Biochemist: The target is a ScyD/ScyE family protein from bacteria: MTGPNPIRKRQEFDNGLYVLESMTAPGFPGPEQFGTGRIVRIEHSGAQRTIASGLTFPTAMTFGPDGALYVSNIGFGVPIPGAGQIVRVEVTD

The starting antibody Fv, numbered sequentially along its heavy (H:) and light (L:) chains, is: VH: QVQLVQSGAEVKKPGSSVKVSCKASGYTFSNAIINWVRQAPGQGLEWMGRVILIYDTTDYAEKFKKRVTITADKSTSTAYMELSSLRSEDTAVYYCARGELVRDLWVYWGQGTLVTVSS VL: EIVLTQSPDFQSVTPKEKVTITCSANSAVNFVYWYQQKPDQSPKLWVHGTDLLASGVPSRFSGSGSGTDFTLTINSLEAEDAATYYCHHFYASSSTFGGGTKVEIK

Backbone model:
Amino acid sequence: MTGPNPIRKRQEFDNGLYVLESMTAPGFPGPEQFGTGRIVRIEHSGAQRTIASGLTFPTAMTFGPDGALYVSNIGFGVPIPGAGQIVRVEVTD
Amino acid sequence: QVQLVQSGAEVKKPGSSVKVSCKASGYTFSNAIINWVRQAPGQGLEWMGRVILIYDTTDYAEKFKKRVTITADKSTSTAYMELSSLRSEDTAVYYCARGELVRDLWVYWGQGTLVTVSS
Amino acid sequence: EIVLTQSPDFQSVTPKEKVTITCSANSAVNFVYWYQQKPDQSPKLWVHGTDLLASGVPSRFSGSGSGTDFTLTINSLEAEDAATYYCHHFYASSSTFGGGTKVEIK
């Protein structure tokens, strides 16, 4: 089975590295990979802390002026035009 | 405000079928992923299957695949789970639980439907 | 096929003491969920992504783990925490719950 590679994006914010993973289950993007996308923060120690989970095929993230994380979700893998959405994620310590 | 309301308790004889409904309110139903989970008395949780509304597709647990049918009616915002060829070990509380395509976290659960199968 | 084994099946714990619940998978998984269920109530999503508390969950709860071994911890048990806790994993149309851990106040 052939499919696109999982997308991983990195962004530094407030002394932390944020990593977006478009899916964490193997296989071709489809219903079986729904909800496996996530965003984790890597601490300076190397420890991981989950920031968002349950996401479906997120492809990009950015921090807004309000300090929240805005995630472009359903960026691929769903063959319905207009399915993509921006998800706002509150980030707390 | 999101609510999932299930049909009332049922008493069934072995060999019959039961159809449990799960009516959603307070949000767009077409983006839902509705899961069905049962719990026998004093036992743990057991996933039965799901319906993914935007694809109009279903997934079933292997244990139930030959006896369960999960459907949905978008016009009434209602999902259904039908279990056939009932046995006494099918006595359980049946729950519906909802995630969404954008974020598949089961935040919303129905109140549960007790199905009792007795001779 | 993923099998989740919870331990212990049951704990009776003095208020303010620490509770530790474990969930072991028979092969590596990406993350787990935890649900809290009180008698005669539906389960409630409690932790997702292994360590992310659901909305409204008190900070005395924490989740941790990776690979095959996961833990739910209550740092200082409160009376309202008496419940049964289930770990859960969902992947490739295969959903698996642990057998549950009942926590009671001593």

Structural biologist: Every structure and binding call here comes from prediction rather than measurement.

Biochemist: The first candidate combines H:Arg103Phe and L:Tyr91Asn. Would you estimate that it improves, impairs or maintains binding?

Structural biologist: It is predicted to impair binding severely. In CDR-H3, H:Arg103 hydrogen-bonds to the backbone of target Ser53 and lies against Gly54 and Leu55, while L:Tyr91 in CDR-L3 covers target Ala25 and Pro26. Phenylalanine cannot donate that bond, and asparagine offers little nonpolar surface. Either could matter, but the mutant has no reliable pose to inspect. The starting design remains the baseline.

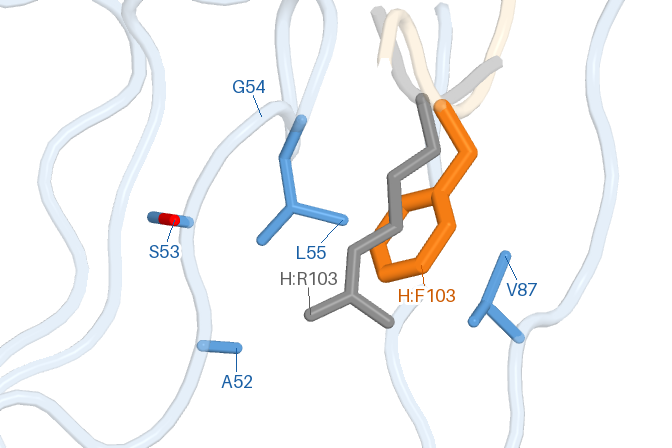
H:Arg103Phe near target Ser53, Gly54 and Leu55, with the old side chain gray, the new one orange and target residues blue. Throughout, dashed lines are the polar contacts of just the one model drawn; the text counts only contacts that most of the models share.

Biochemist: How does H:Val102Ile affect the thermodynamic favourability of binding?

Structural biologist: It is predicted to be essentially unaffected. This CDR-H3 residue hydrogen-bonds through its main chain to target Thr56 and Asn73, and valine also touches Asn73 and Gln85. Isoleucine keeps all that and reaches Ile74 and Val87, yet the extra contact brings no evident benefit. Valine stays.

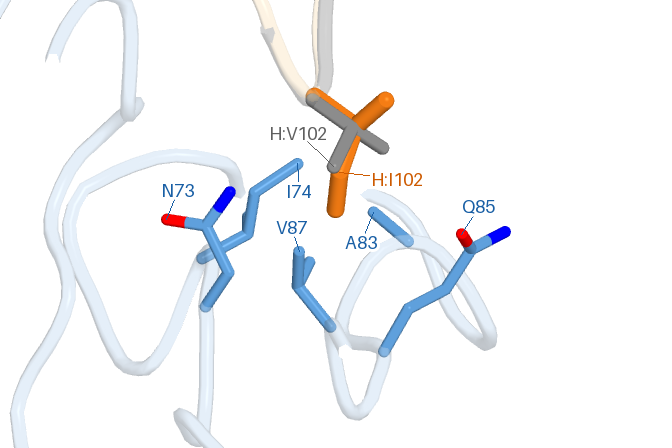
H:Val102Ile among target Asn73, Ile74, Gln85 and Val87.

Biochemist: True or false: H:Leu105Ile with L:Leu52Met changes binding very little.

Structural biologist: False; predicted binding deteriorates sharply. H:Leu105 in CDR-H3 rests on target Gly54, and L:Leu52 in CDR-L2 on Thr50 and Ala52 of the same strand. The mutations preserve hydrophobicity but alter shape, which may matter against such small residues. With no dependable model of the complex, neither can be singled out, and both are dropped.

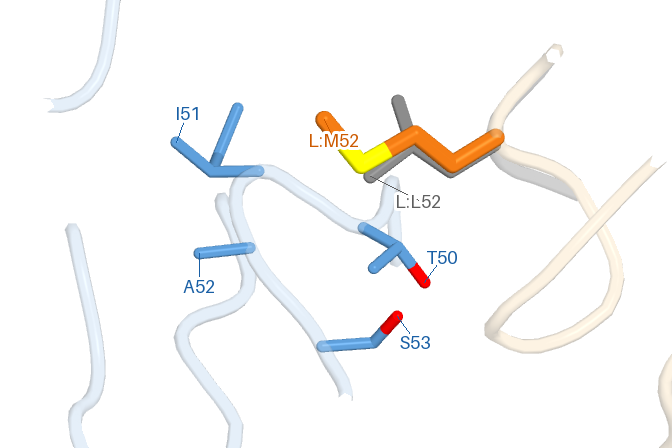
L:Leu52Met beside target Thr50, Ile51, Ala52 and Ser53.

Biochemist: What is your estimate for H:Arg50Thr with L:Ala92Ser?

Structural biologist: Binding is likely maintained in the model. H:Arg50 in CDR-H2 bonds to the backbone of target Pro31, whereas threonine makes no lasting contact. In CDR-L3, L:Ala92 only grazes target Glu32, but serine takes up a bond to the Pro31 backbone, lies against Glu32 and pairs with its main chain. Meanwhile H:Val102 loses its bond to Thr56 and its packing against Asn73. Gains and losses may cancel, and the baseline stands.

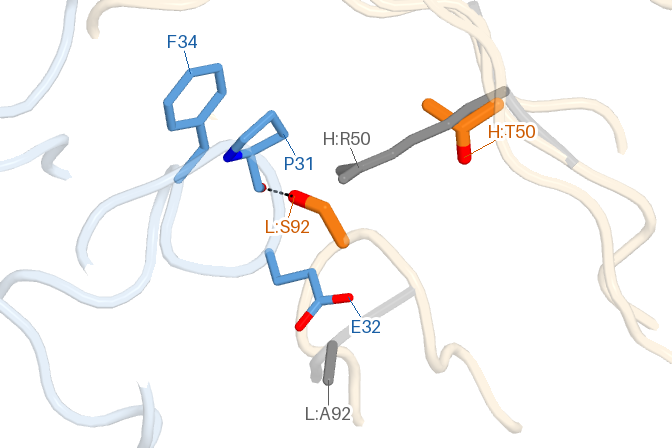
L:Ala92Ser and H:Arg50Thr near target Pro31, Glu32 and Phe34, with the old binder overlaid on the new pose.

Biochemist: What happens to favourability with H:Val102Ala and L:Phe31Met?

Structural biologist: The computed favourability goes up. H:Ala102 gives up valine's side-chain contacts but keeps the main-chain bonds to target Thr56 and Asn73. Together with the isoleucine result, that suggests the backbone does the important work here. In CDR-L1, L:Phe31 touches target Thr36, while the more flexible methionine meets Thr24. H:Arg103 also loses touch with Gly54. These contacts don't explain the gain or assign it to either mutation. Both enter the baseline.

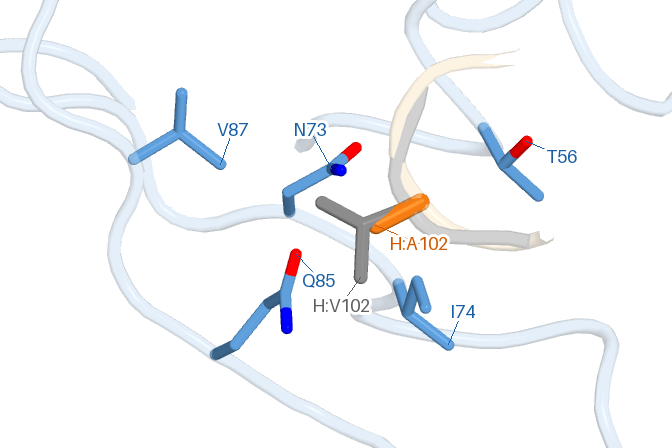
H:Val102Ala with target Thr56, Asn73, Ile74, Gln85 and Val87.

Biochemist: True or false: against that baseline, L:Ala92Gly makes little difference.

Structural biologist: False; predicted binding improves. In this baseline, L:Ala92 lies against target Glu32 and shares a main-chain hydrogen bond with it. Glycine keeps the bond and loses the packing. Its greater backbone freedom might let CDR-L3 settle more comfortably, though the contacts don't establish that. The mutation is carried forward.

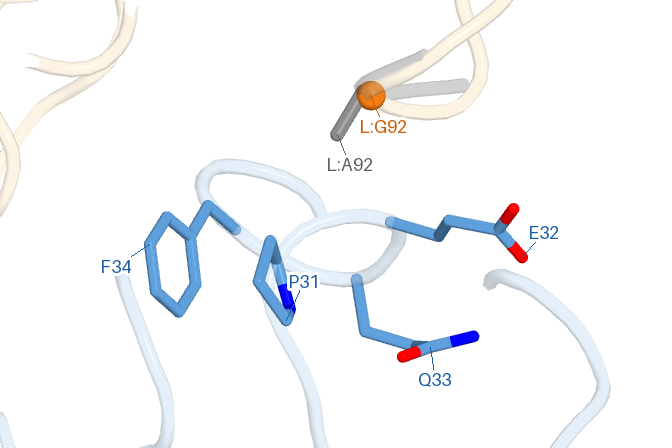
L:Ala92Gly beside target Pro31, Glu32, Gln33 and Phe34.

Biochemist: Does H:Leu101Val improve, impair or maintain binding?

Structural biologist: It is predicted to maintain it. H:Leu101 in CDR-H3 nestles against target Phe34 and Ile74, with its backbone bonded to Thr56. Valine keeps Phe34 and the bond, trading Ile74 for Val78. H:Ala102 now touches Ile74, and the backbone of L:Ser93 gains a bond to target Glu32. This greasy patch seems to accept either aliphatic residue. The baseline keeps leucine.

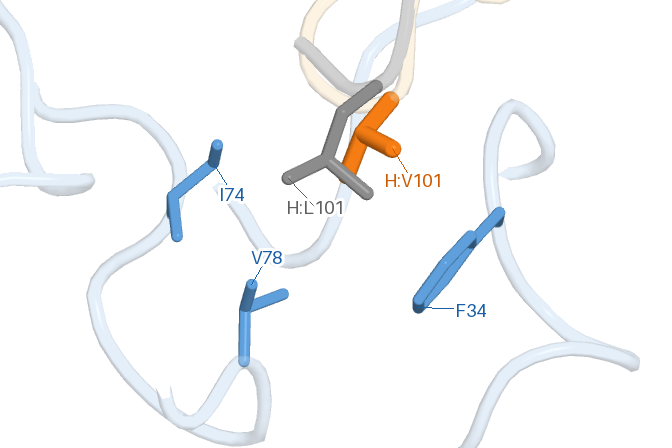
H:Leu101Val near target Phe34, Ile74 and Val78.

Biochemist: How does favourability respond to H:Tyr55Ile together with H:Leu101Val?

Structural biologist: It rises in the prediction. H:Tyr55 in CDR-H2 contacts target Pro31, Phe34 and Pro79 and bonds to the backbone of Gly77. Isoleucine forfeits the bond but keeps the nonpolar contacts and adds Ile80. H:Val101 retains Phe34 and Thr56 while releasing Ile74, and the L:Ser93 bond to Glu32 appears again. Since valine alone changes little, the gain probably comes from isoleucine suiting this hydrophobic surface, possibly with valine's help. Both join the baseline.

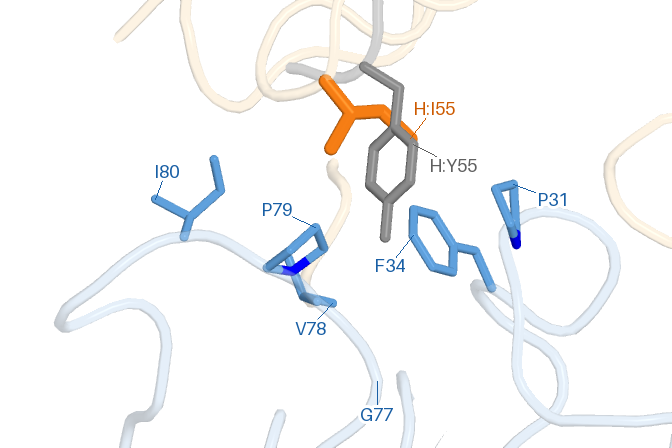
H:Tyr55Ile among target Pro31, Phe34, Gly77, Pro79 and Ile80.

Biochemist: True or false: H:Ile54Phe with H:Val107Leu leaves binding much as it is.

Structural biologist: True, as modelled. H:Ile54 in CDR-H2 touches target Ile80, and phenylalanine adds Val78. However, neighbouring H:Ile55 loses Ile80, so the packing may just be redistributed. Neither valine nor leucine at H:107 in CDR-H3 engages the target consistently. Neither mutation is kept.

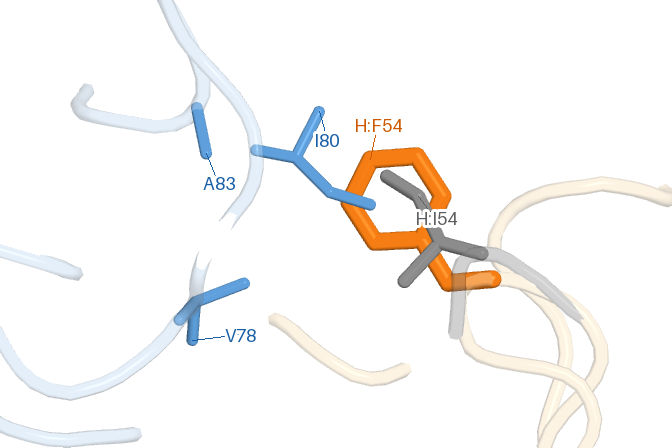
H:Ile54Phe near target Val78, Ile80 and Ala83.

Biochemist: What do you expect from H:Leu105Phe with L:Leu52Phe?

Structural biologist: Predicted binding is impaired. H:Phe105 adds target Ser53 to leucine's contact with Gly54. L:Leu52 now spans target Thr50, Ile51 and Ala52, but phenylalanine misses Ala52, and the L:Ser93 backbone bond to Glu32 disappears. As with the earlier isoleucine and methionine pair, leucine's shape may fit this strand better at one or both positions. The leucines stay.

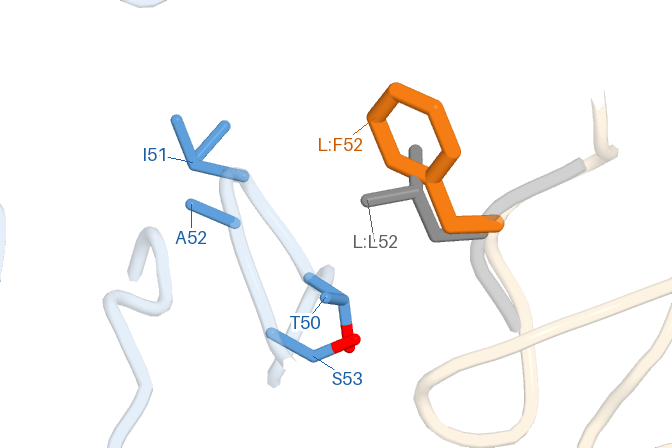
L:Leu52Phe beside target Thr50, Ile51, Ala52 and Ser53.

Biochemist: How is favourability affected by H:Arg103Lys and L:Asp51Tyr?

Structural biologist: It falls steeply in the prediction. H:Arg103 bonds to the backbone of target Ser53 and leans on Leu55. Lysine keeps the charge but is shorter and lacks the flat guanidinium group. L:Asp51 in CDR-L2 bonds to both the backbone and side chain of target Thr50, an arrangement a bulky tyrosine would struggle to copy. No trustworthy pose emerges, so these explanations are inferences. The baseline holds.

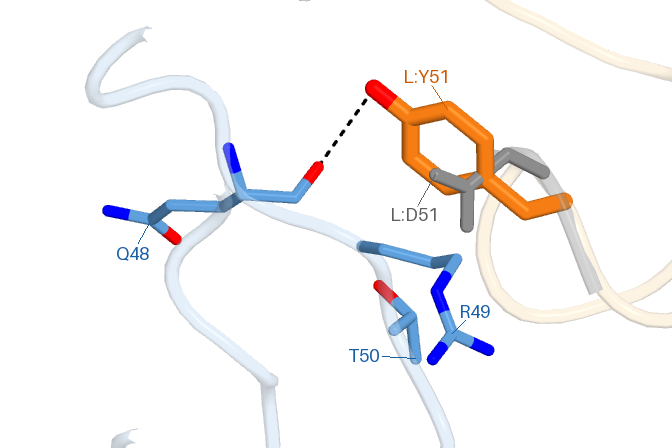
L:Asp51Tyr near target Gln48, Arg49 and Thr50.

Biochemist: True or false: H:Ile54Trp with L:Phe90Arg hardly changes binding.

Structural biologist: False; binding is computed to improve. Tryptophan keeps isoleucine's contact with target Ile80 and extends to Ala83, which the earlier phenylalanine does not reach. In CDR-L3, L:Phe90 only brushes target Phe34, and arginine has no persistent target partner. The broader indole ring is a plausible source of the gain, but an indirect effect of arginine can't be excluded. The pair becomes part of the baseline.

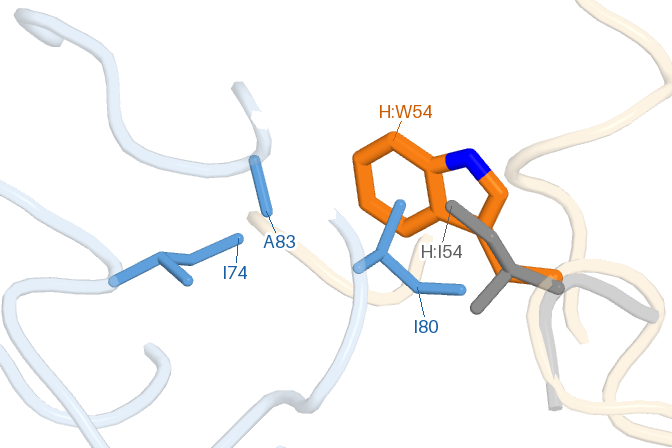
H:Ile54Trp with target Ile74, Ile80 and Ala83.

Biochemist: Would H:Ile52Trp with L:His48Tyr improve, impair or maintain binding?

Structural biologist: The prediction is a large impairment. H:Ile52 in CDR-H2 touches target Phe34. Tryptophan adds Pro31, but H:Ile55 loses Phe34, Pro79 and Ile80, suggesting that the ring crowds it out. H:Asp59 also comes close to target Glu32, putting negative charges together. Framework residue L:His48 hydrogen-bonds to target Ser53, whereas tyrosine merely rests against it. Either mutation could be costly, and neither is retained.

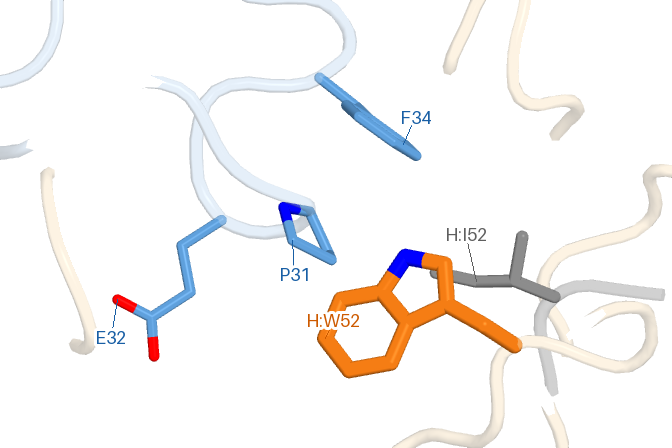
H:Ile52Trp beside target Pro31, Glu32 and Phe34.

Biochemist: What do H:Val101Gln and L:Tyr91Lys do to favourability?

Structural biologist: It is predicted to drop a long way. Glutamine loses valine's contact with target Phe34 and the backbone bond to Thr56, only skimming Gln85 and Val87. L:Tyr91 lies against target Ala25, Pro26 and Glu32, while lysine finds no stable partner, despite that nearby acid. The pose shifts too: H:Trp54 leaves Ala83 for Phe34 and Val78, H:Ile55 loses Pro79, and H:Arg103 meets Val87. Polar side chains seem poorly suited to one or both of these largely nonpolar sites. The baseline is unchanged.

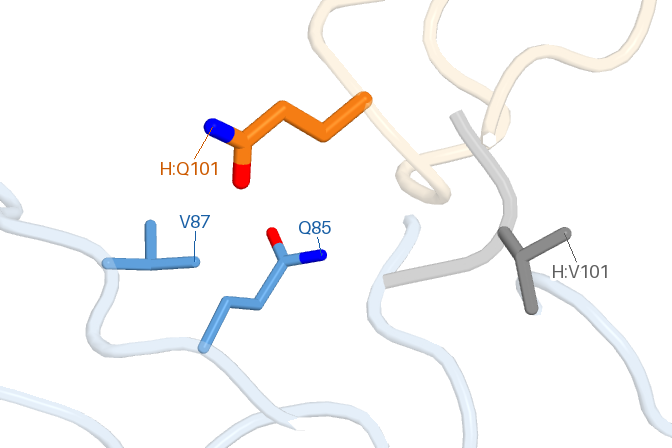
H:Val101Gln near target Gln85 and Val87, with the old binder overlaid on the new pose.

Biochemist: True or false: L:Asp51Gly with L:Ser93Phe has little effect on binding.

Structural biologist: False; modelled binding deteriorates. Glycine loses aspartate's hydrogen bonds to target Thr50. L:Ser93 in CDR-L3 bonds to target Glu32 through both backbone and side chain, whereas phenylalanine only lies against it, and L:Tyr91 loses Glu32 as well. The lost polar pairings probably account for the decline, though their shares can't be separated. Both mutations are left out.

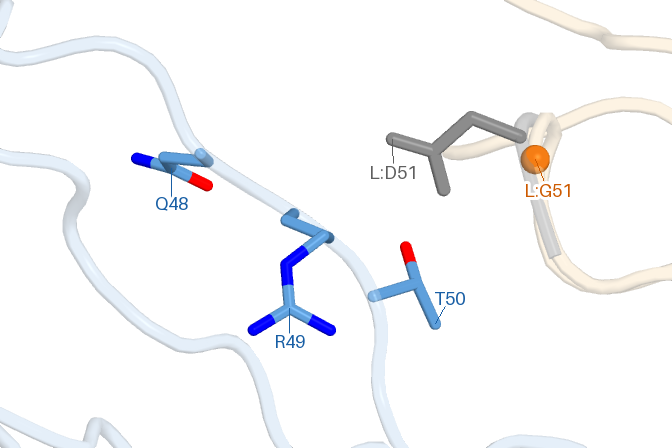
L:Asp51Gly near target Gln48, Arg49 and Thr50.

Biochemist: Which design comes out best overall?

Structural biologist: The one carrying H:Ile54Trp, H:Tyr55Ile, H:Leu101Val, H:Val102Ala, L:Phe31Met, L:Phe90Arg and L:Ala92Gly. It is predicted to bind far better than the start, with a confidently modelled interface.

Its sequence is: VH: QVQLVQSGAEVKKPGSSVKVSCKASGYTFSNAIINWVRQAPGQGLEWMGRVILWIDTTDYAEKFKKRVTITADKSTSTAYMELSSLRSEDTAVYYCARGEVARDLWVYWGQGTLVTVSS VL: EIVLTQSPDFQSVTPKEKVTITCSANSAVNMVYWYQQKPDQSPKLWVHGTDLLASGVPSRFSGSGSGTDFTLTINSLEAEDAATYYCHHRYGSSSTFGGGTKVEIK

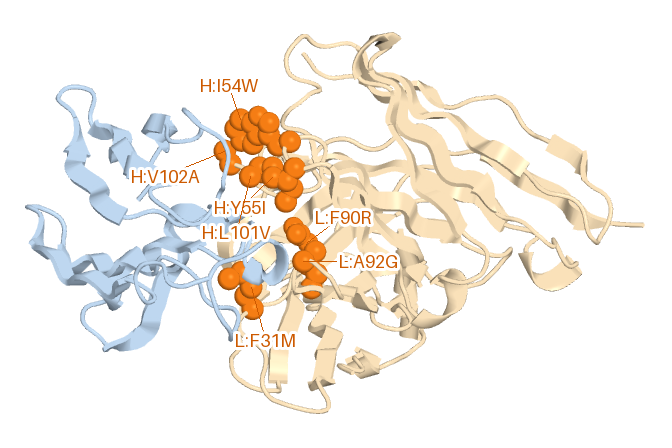
The whole final complex, with the target pale blue, the binder pale orange and side chains that differ from the start as orange spheres.

Biochemist: So what does this target want from a binder?

Structural biologist: The predictions favor nonpolar cover for the patch around target Pro31, Phe34, Pro79, Ile80 and Ala83: isoleucine at H:52 and H:55, tryptophan at H:54, and valine or leucine at H:101. They also favor keeping the ring of L:Tyr91 over Ala25 and Pro26.

The target strand running from Thr50 to Leu55 appears to want well-placed hydrogen bonds, from L:Asp51, L:His48, H:Arg103 and the backbones of L:Gly49 and H:Asp104, with leucines at L:52 and H:105 alongside. Small residues suffice where the main chain does the bonding, as with H:Ala102 at Thr56 and Asn73, and L:Gly92 at Glu32. L:Ser93 adds its hydroxyl at Glu32, H:Arg50 holds the Pro31 backbone, and L:Asn30 secures Thr24 and Arg38.

The predictions discourage extra bulk at H:52, polar replacements at H:101 or L:91, and disturbing the strand's partners, even conservatively. Those warnings come from paired mutations, so each single position is less certain, and an added contact alone is no assurance of better predicted binding.